The target is the D-isomer specific 2-hydroxyacid dehydrogenase, catalytic domain protein, from Rhabditida.

Target sequence: MMRIFATSSVHRLFTSSGNYDLTMKIGKVLIADDIEKECVDLLHSNGIEVTVKTRQSKDELKVSLADHDAVIVRSATKITSELIGAGAAGRLKLIGRAGTGVDNIDVEAATANRVLVMNTPR

Starting antibody Fv, with heavy (HC) and light (LC) chains each numbered sequentially: VH: QVQLVQSGSELKKPGASVRISCKASGYAIDEYALNWVRQAPGQGLEWMGWIRGNIDDPTYAQAFTGRFVFSLDTSVNTAYLQINSLEAGDTAVYYCARIDPSGSLSLGYWGQGTLVTVSS VL: QSALTQPPSASGSPGQSVTISCTGTSSDVGSGLDLSWYQQHPGSAPKLIIYEASKRPSGVPDRFSGSKSGNTASLTVSGLQAEDEADYYCSSFDKNFRRVFGGGTKLTVL

Predicted structure:
Amino acid sequence: MMRIFATSSVHRLFTSSGNYDLTMKIGKVLIADDIEKECVDLLHSNGIEVTVKTRQSKDELKVSLADHDAVIVRSATKITSELIGAGAAGRLKLIGRAGTGVDNIDVEAATANRVLVMNTPR
Amino acid sequence: QVQLVQSGSELKKPGASVRISCKASGYAIDEYALNWVRQAPGQGLEWMGWIRGNIDDPTYAQAFTGRFVFSLDTSVNTAYLQINSLEAGDTAVYYCARIDPSGSLSLGYWGQGTLVTVSS
Amino acid sequence: QSALTQPPSASGSPGQSVTISCTGTSSDVGSGLDLSWYQQHPGSAPKLIIYEASKRPSGVPDRFSGSKSGNTASLTVSGLQAEDEADYYCSSFDKNFRRVFGGGTKLTVL
């Protein structure tokens, strides 16, 4: 189960400086891999605009990432440094992995671009 | 409906400071990365860097890592560029700009530009 | 030094076609990130005319066309008109996802 703060602020940031407080507004979410309908319904019920686009090409995904505050992936979508850079040039602030691993996400590039990476405990 | 409206021209002396504003309408200023672009008289466009919305940690191009300061004020939906210790070489038009997602990662929305003249 | 190289000037007569080149200095520049073209008339802000190397925003005439082969992009302005006299800039991202502008090309309509 992915934890998402709808339109409310996210109060924690992991930084090298040790500052853990951050205001983060999440109003638009891209779902890039197949996930449970209950997750989509929960996002909608919290007033989040949800776009479901799976199996996008790299070029399509760059545009989608730049126009959403957060993306939710499972294992099928690889979030490379190029894709993170494209998202950060727009509005992307958060990458959520529906699952425990993050091996499909370039976490070092996300840190460099100030994009938060989260997973679910299961 | 997205618009970026910049403050008026400035005439300053070397050593002074200036602050240029870029007021957004049609969106909240902290939703998208806000870019600053410099154009000296008769010269090309030069990307200065950008500031990302709810992370108050701007990115500066190498040439602009000293006297140039980006900031946001979400209460008035405005981005700021402050230039400290002005030099004659800072004479330029300064633009704010943002992506238009319908044009991919390209800068589709531009402010009208603010001329800063530094004259002794 | 700009990573995107453009000729400093170009010219053509009304009704003719002119092509402006934009060449990256490495495979990281212009290799897969969005390449765009901007038109700028004197005293005005730049205007986006080509994105993703070849696509036009709504409202841009189809006599503006773009292409890319390898690390060289081309902007072609066909059916030249007096109002096409302007400065033209290409732009892309470098390997660190910083925006880069070409040096600009002044297009003169003779």

All structures and binding effects here come from computation rather than experiment.

## Mutant 1: HC 57

The first substitution is D to N at HC position 57, where the aspartate rests against target R114 and forms a salt bridge with it. Predicted binding is essentially unchanged, so the starting design remains the current lead. Asparagine still lies against R114, which suggests that the charge is dispensable here.

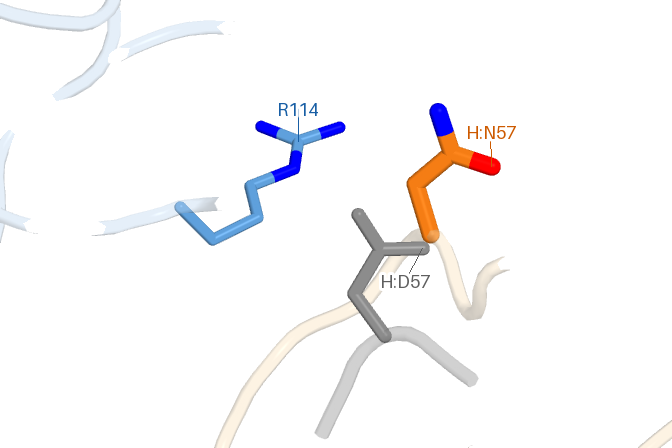
D to N at HC position 57 beside target R114, with the old side chain gray, the new one orange and the target blue. Throughout, dashed lines are the polar contacts of just the one model drawn; only those that persist from model to model count as bonds in the text.

## Mutant 2: LC 33

Next is L to V at LC position 33, a CDR-L1 leucine with no lasting target contact. Predicted affinity rises, and this becomes the current lead. Valine meets target D59 and K62, while LC S31 gains a hydrogen bond to D59 and LC D34 a salt bridge to K62. The shorter side chain probably lets the loop settle against this helix.

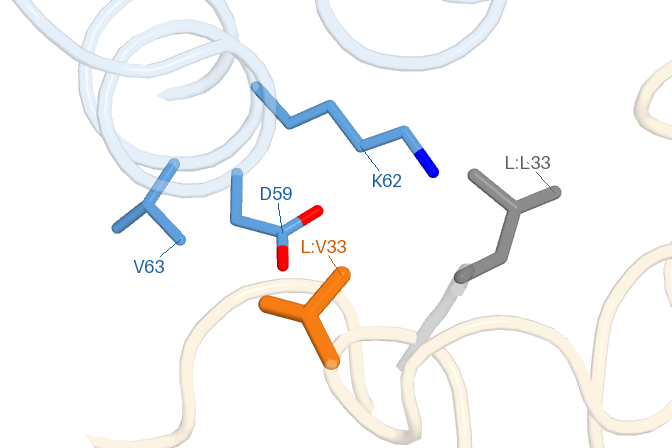
L to V at LC position 33 near target D59, K62 and V63, with the old binder overlaid on the new pose.

## Mutant 3: LC 33

V to W at LC position 33 enlarges the residue now touching target D59 and K62. The mutant is predicted to bind worse. Tryptophan hydrogen-bonds to D59 and reaches target V63, but the polar links from LC S31 and D34 disappear. As with leucine, extra bulk seems to keep these neighbors from engaging.

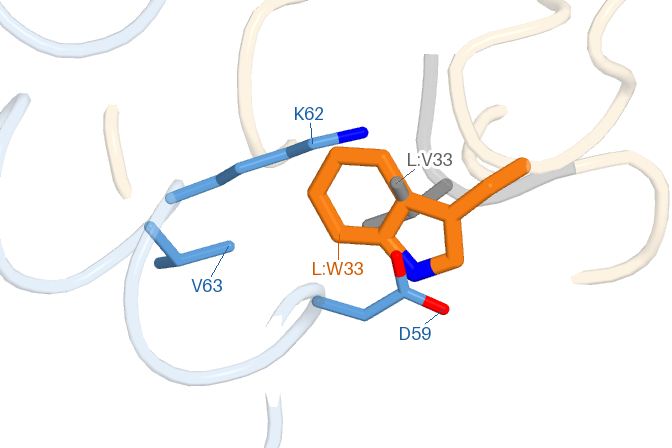
V to W at LC position 33, with target D59, K62 and V63.

## Mutant 4: HC 105

In CDR-H3, L to P at HC position 105 replaces a side chain lying against target A86. By the model, this mutant is far less likely to bind. No reliable pose emerges, so there are no contacts to interpret. Proline restricts the backbone and may distort the loop.

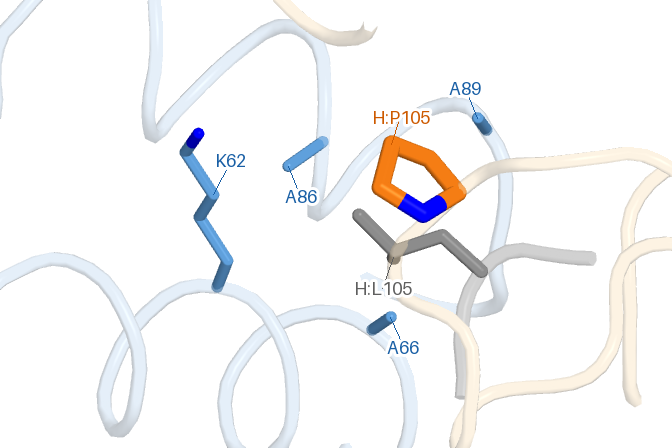
L to P at HC position 105, with target K62, A66, A86 and A89.

## Mutant 5: HC 32

Y to R at HC position 32 changes a CDR-H1 tyrosine that covers target G90 and R91 and hydrogen-bonds to target D67 and R91. Predicted affinity falls sharply. Arginine forms a salt bridge with D67 but brings its positive charge close to R91. HC E31 also loses its backbone hydrogen bond to target K93, and HC P101 its contact with D67. Repulsion and the missing ring likely outweigh the new bridge.

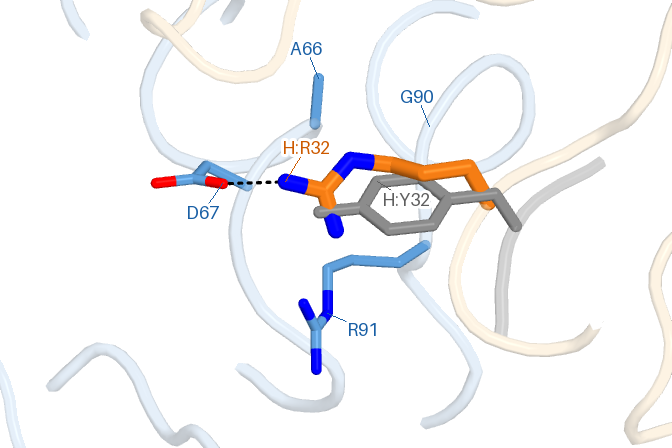
Y to R at HC position 32, with target A66, D67, G90 and R91.

## Mutant 6: HC 32 and LC 93

This mutant pairs Y to F at HC position 32 with F to W at LC position 93. The tyrosine hydrogen-bonds to target D67 and R91, and LC F93 sits on target A89. The pair comes out far behind in the prediction. Both new rings keep their packing partners, but those hydrogen bonds vanish, as does the salt bridge from LC D34 to target K62. This mutant alone cannot show which substitution is responsible.

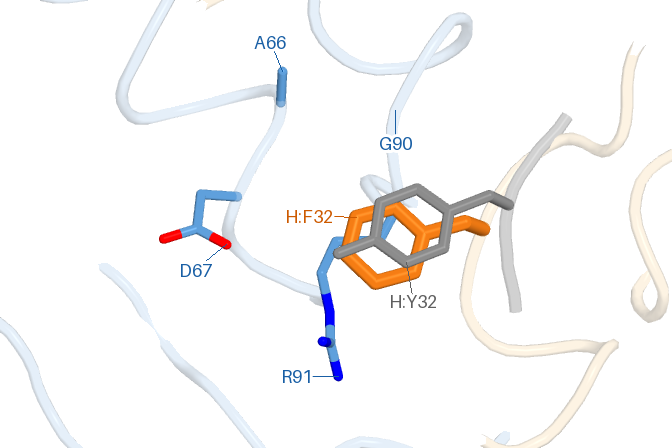
Y to F at HC position 32, with target A66, D67, G90 and R91.

## Mutant 7: LC 93

Here F to W at LC position 93 comes alone, enlarging the CDR-L3 ring over target A89. Predicted binding is greatly reduced. Tryptophan still touches A89, but LC D34 again loses its bridge to target K62, perhaps because the larger ring displaces CDR-L1. Since this substitution suffices for a large drop, the cost of removing the HC Y32 hydroxyl remains unknown.

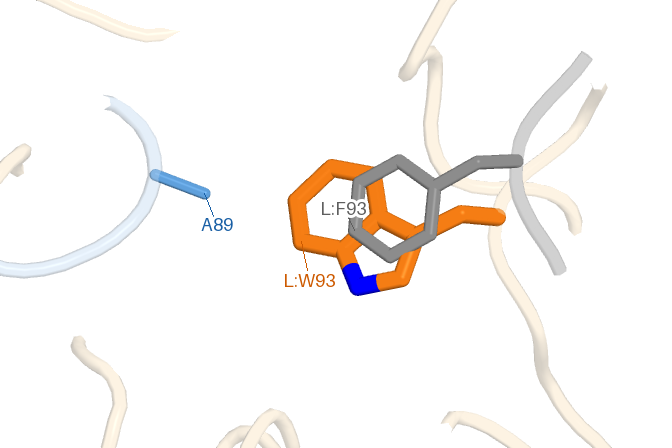
F to W at LC position 93, beside target A89.

## Mutant 8: LC 97

F to L at LC position 97 replaces a ring lying along target E82, G85 and A86. The result is predicted to bind much worse. Leucine keeps E82 and G85 but misses A86. Glycine and alanine leave a shallow helix face, which a broad ring probably covers better.

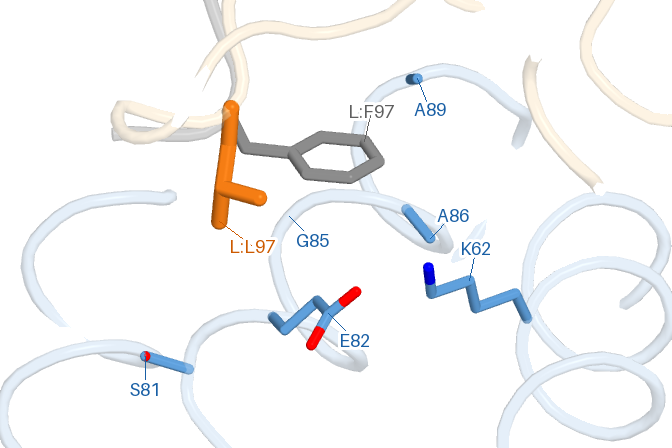
F to L at LC position 97, facing target E82, G85, A86 and their neighbors.

## Mutant 9: HC 31 and 104

E to D at HC position 31 comes with S to G at HC position 104. The glutamate has a backbone hydrogen bond with target K93, and the serine only grazes target V63. This mutant comes out ahead in the prediction, and both substitutions join the current lead.

Aspartate keeps the K93 bond and adds salt bridges to target K25 and R91, while glycine remains marginal at V63. HC L105 also gains contact with target K62. The shorter acid may fit the basic patch better, and glycine may relax CDR-H3, but their contributions cannot be separated.

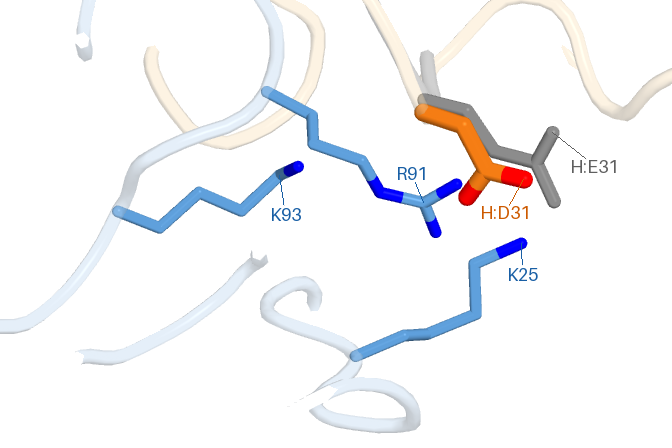
E to D at HC position 31, with target K25, R91 and K93.

## Mutant 10: HC 28

A to D at HC position 28 puts an acid where alanine just brushes target K25. Predicted affinity holds about level, and the substitution is not kept. Aspartate finds no stable partner, so it is probably too peripheral to use the basic patch.

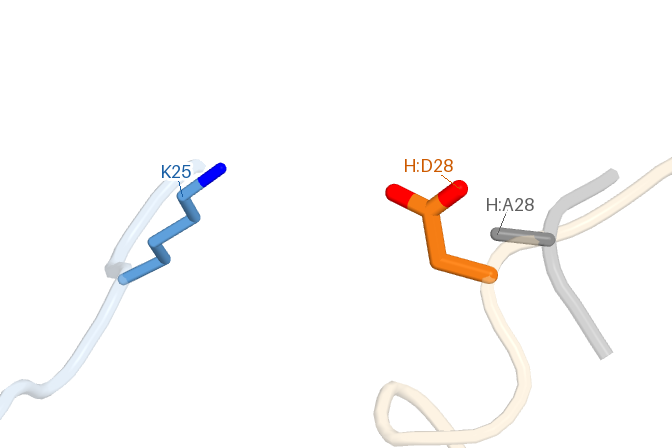
A to D at HC position 28, near target K25.

## Mutant 11: HC 54 and LC 97

The substitutions are N to D at HC position 54, which touches target K93, and F to Y at LC position 97, over target E82, G85 and A86. Predicted binding is about the same, so the current lead stands. Aspartate contacts K93 without forming a salt bridge, and tyrosine retains the ring's contacts while adding target K62. Both look tolerated, though opposing effects could cancel.

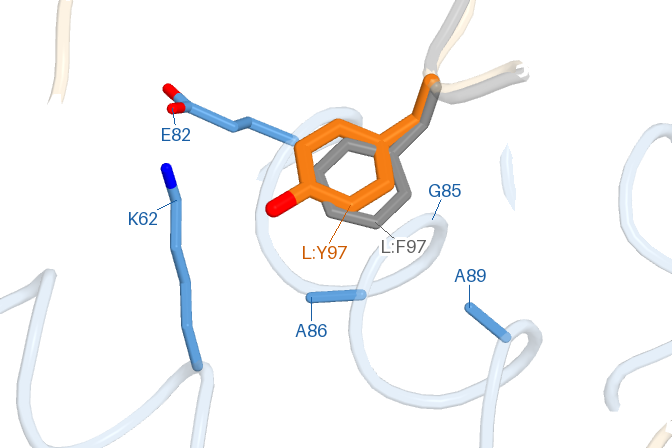
F to Y at LC position 97, with target K62, E82, G85, A86 and A89.

## Mutant 12: HC 33 and LC 97

A to N at HC position 33 accompanies F to Q at LC position 97. The alanine touches target A89 and shares a backbone-to-backbone hydrogen bond with target G90; the phenylalanine covers target E82, G85 and A86. Predicted affinity falls steeply.

Asparagine bonds to the backbone of target A88 instead. Glutamine hydrogen-bonds to target G85 and N113 but gives up E82 and A86. New polar bonds seem a poor exchange for the original close fit, although neither substitution is tested alone.

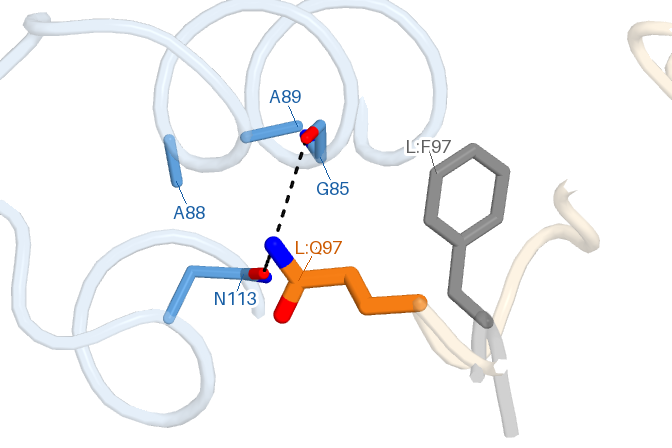
F to Q at LC position 97 near target G85, A88, A89 and N113, with the old binder overlaid on the new pose.

## Mutant 13: HC 52

R to D at HC position 52 reverses a charge in CDR-H2. The arginine leans on target A88 and hydrogen-bonds to the backbone of target L92, N113 and R114. The model makes this mutant much less likely to bind. Aspartate hardly reaches N113, and presumably fails because it is short and cannot donate hydrogen bonds to backbone carbonyls.

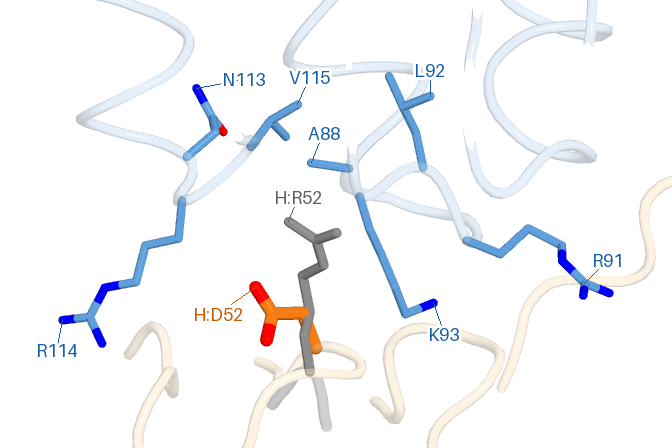
R to D at HC position 52, with target A88, L92, N113, R114 and nearby residues.

## Mutant 14: HC 30 and 99

This mutant combines D to E at HC position 30, salt-bridged to target K25, with I to T at HC position 99, which contacts target A66 and G90. It is predicted to bind far worse. Glutamate loses the bridge and only skims target K93, while threonine makes glancing contact with target A89 and G90. The missing ion pair, the thinner packing or both could explain the drop.

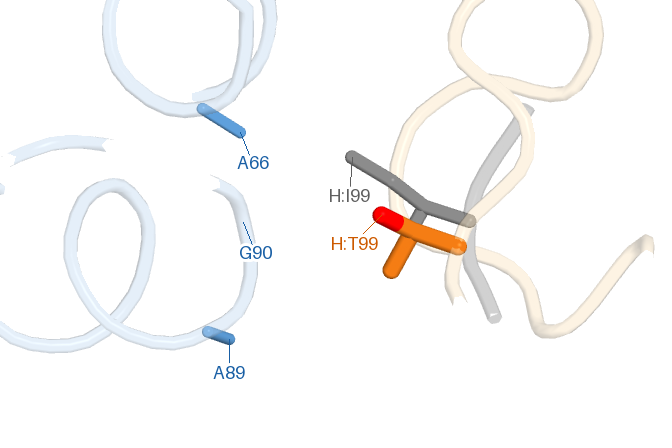
I to T at HC position 99, with target A66, A89 and G90.

## Mutant 15: HC 105

L to Q at HC position 105 replaces a leucine that now touches target K62 and A86. Predicted binding is strongly reduced. Glutamine contacts target A86 and A89 but leaves K62, and LC S31 and V33 lose hold of target D59. A polar amide probably suits this spot between helices poorly, with effects that spread to CDR-L1.

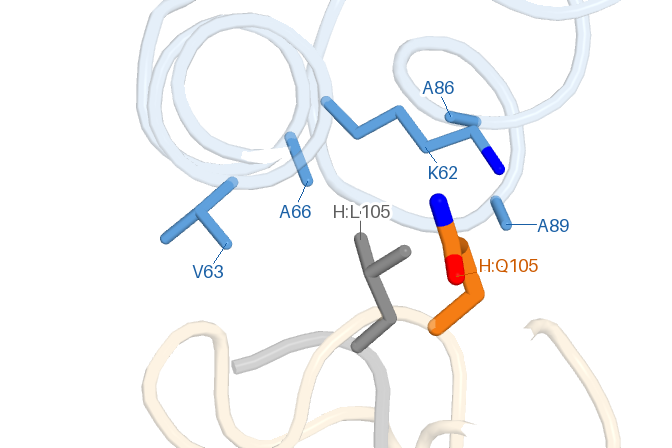
L to Q at HC position 105, with target K62, V63, A66, A86 and A89.

## Mutant 16: HC 52

R to W at HC position 52 swaps out the arginine that bonds to the backbone of target L92, N113 and R114. The mutant comes out behind in the prediction. Tryptophan lies against target A88 and R114 and hydrogen-bonds to the A88 backbone. Its size and donor group may explain why it costs less than aspartate, though it does not reproduce arginine's network.

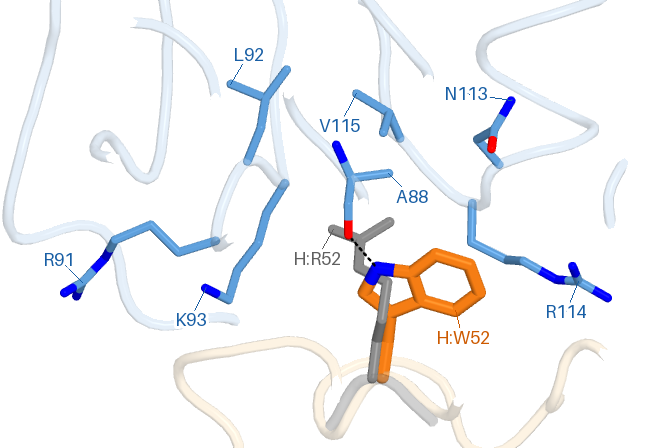
R to W at HC position 52, with target A88, L92, N113, R114 and nearby residues.

## Mutant 17: HC 54

N to W at HC position 54 enlarges a residue resting on target K93. Predicted affinity barely moves, and the current lead is retained. Tryptophan adds target R91 and HC D56 reaches target N19, while HC R52 stops packing against target A88. The site appears roomy, with gains and losses perhaps balancing.

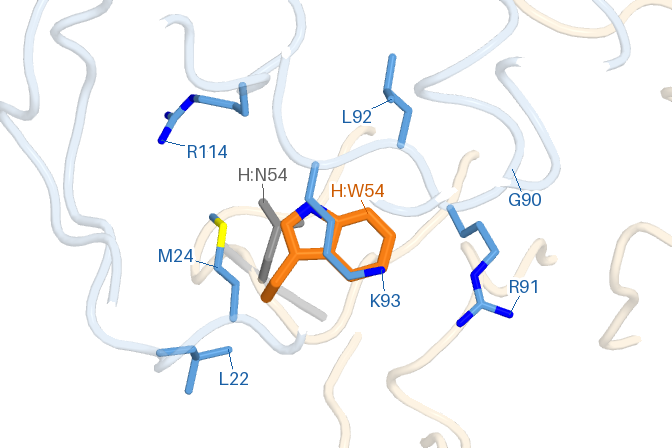
N to W at HC position 54, with target M24, R91, K93 and surrounding residues.

## The final design

The best design overall is mutant 9, which is predicted to bind far better than the start and has a confidently modelled interface. It carries L to V at LC position 33, E to D at HC position 31 and S to G at HC position 104.

Final sequence: VH: QVQLVQSGSELKKPGASVRISCKASGYAIDDYALNWVRQAPGQGLEWMGWIRGNIDDPTYAQAFTGRFVFSLDTSVNTAYLQINSLEAGDTAVYYCARIDPSGGLSLGYWGQGTLVTVSS VL: QSALTQPPSASGSPGQSVTISCTGTSSDVGSGVDLSWYQQHPGSAPKLIIYEASKRPSGVPDRFSGSKSGNTASLTVSGLQAEDEADYYCSSFDKNFRRVFGGGTKLTVL

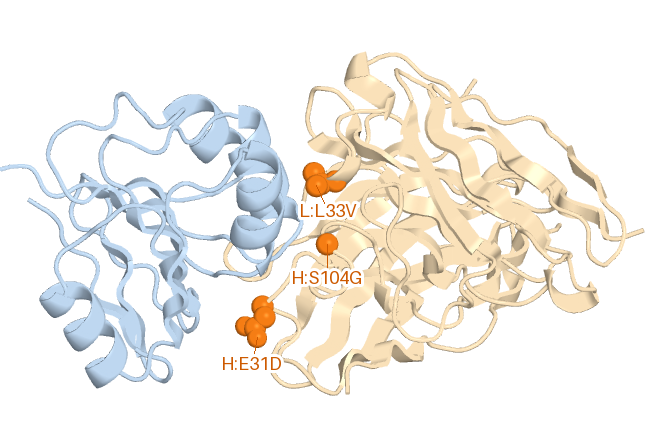
The final complex, with the target pale blue, the binder pale orange and side chains that differ from the start as orange spheres.

## What this target wants

Around target K25 and R91, the predictions favor short acids at HC 30 and 31, although both positions change only in paired substitutions. Next to them, they favor tyrosine over a positive charge at HC 32. The target backbone at L92, N113 and R114 is best served by a long hydrogen-bond donor, HC R52.

Over the small residues from target G85 to G90, the model prefers closely fitted nonpolar groups: HC L105, LC F93 and an aromatic ring at LC 97, with less direct support for HC A33 and I99. Beside target D59 and K62, it prefers a compact valine at LC 33, apparently leaving LC S31 and D34 room for polar contacts.

The predictions argue against tryptophan at LC 33 or 93, proline or glutamine at HC 105, and losing the ring at LC 97. HC 28, 54 and 57 accept the substitutions tried but show no predicted gain.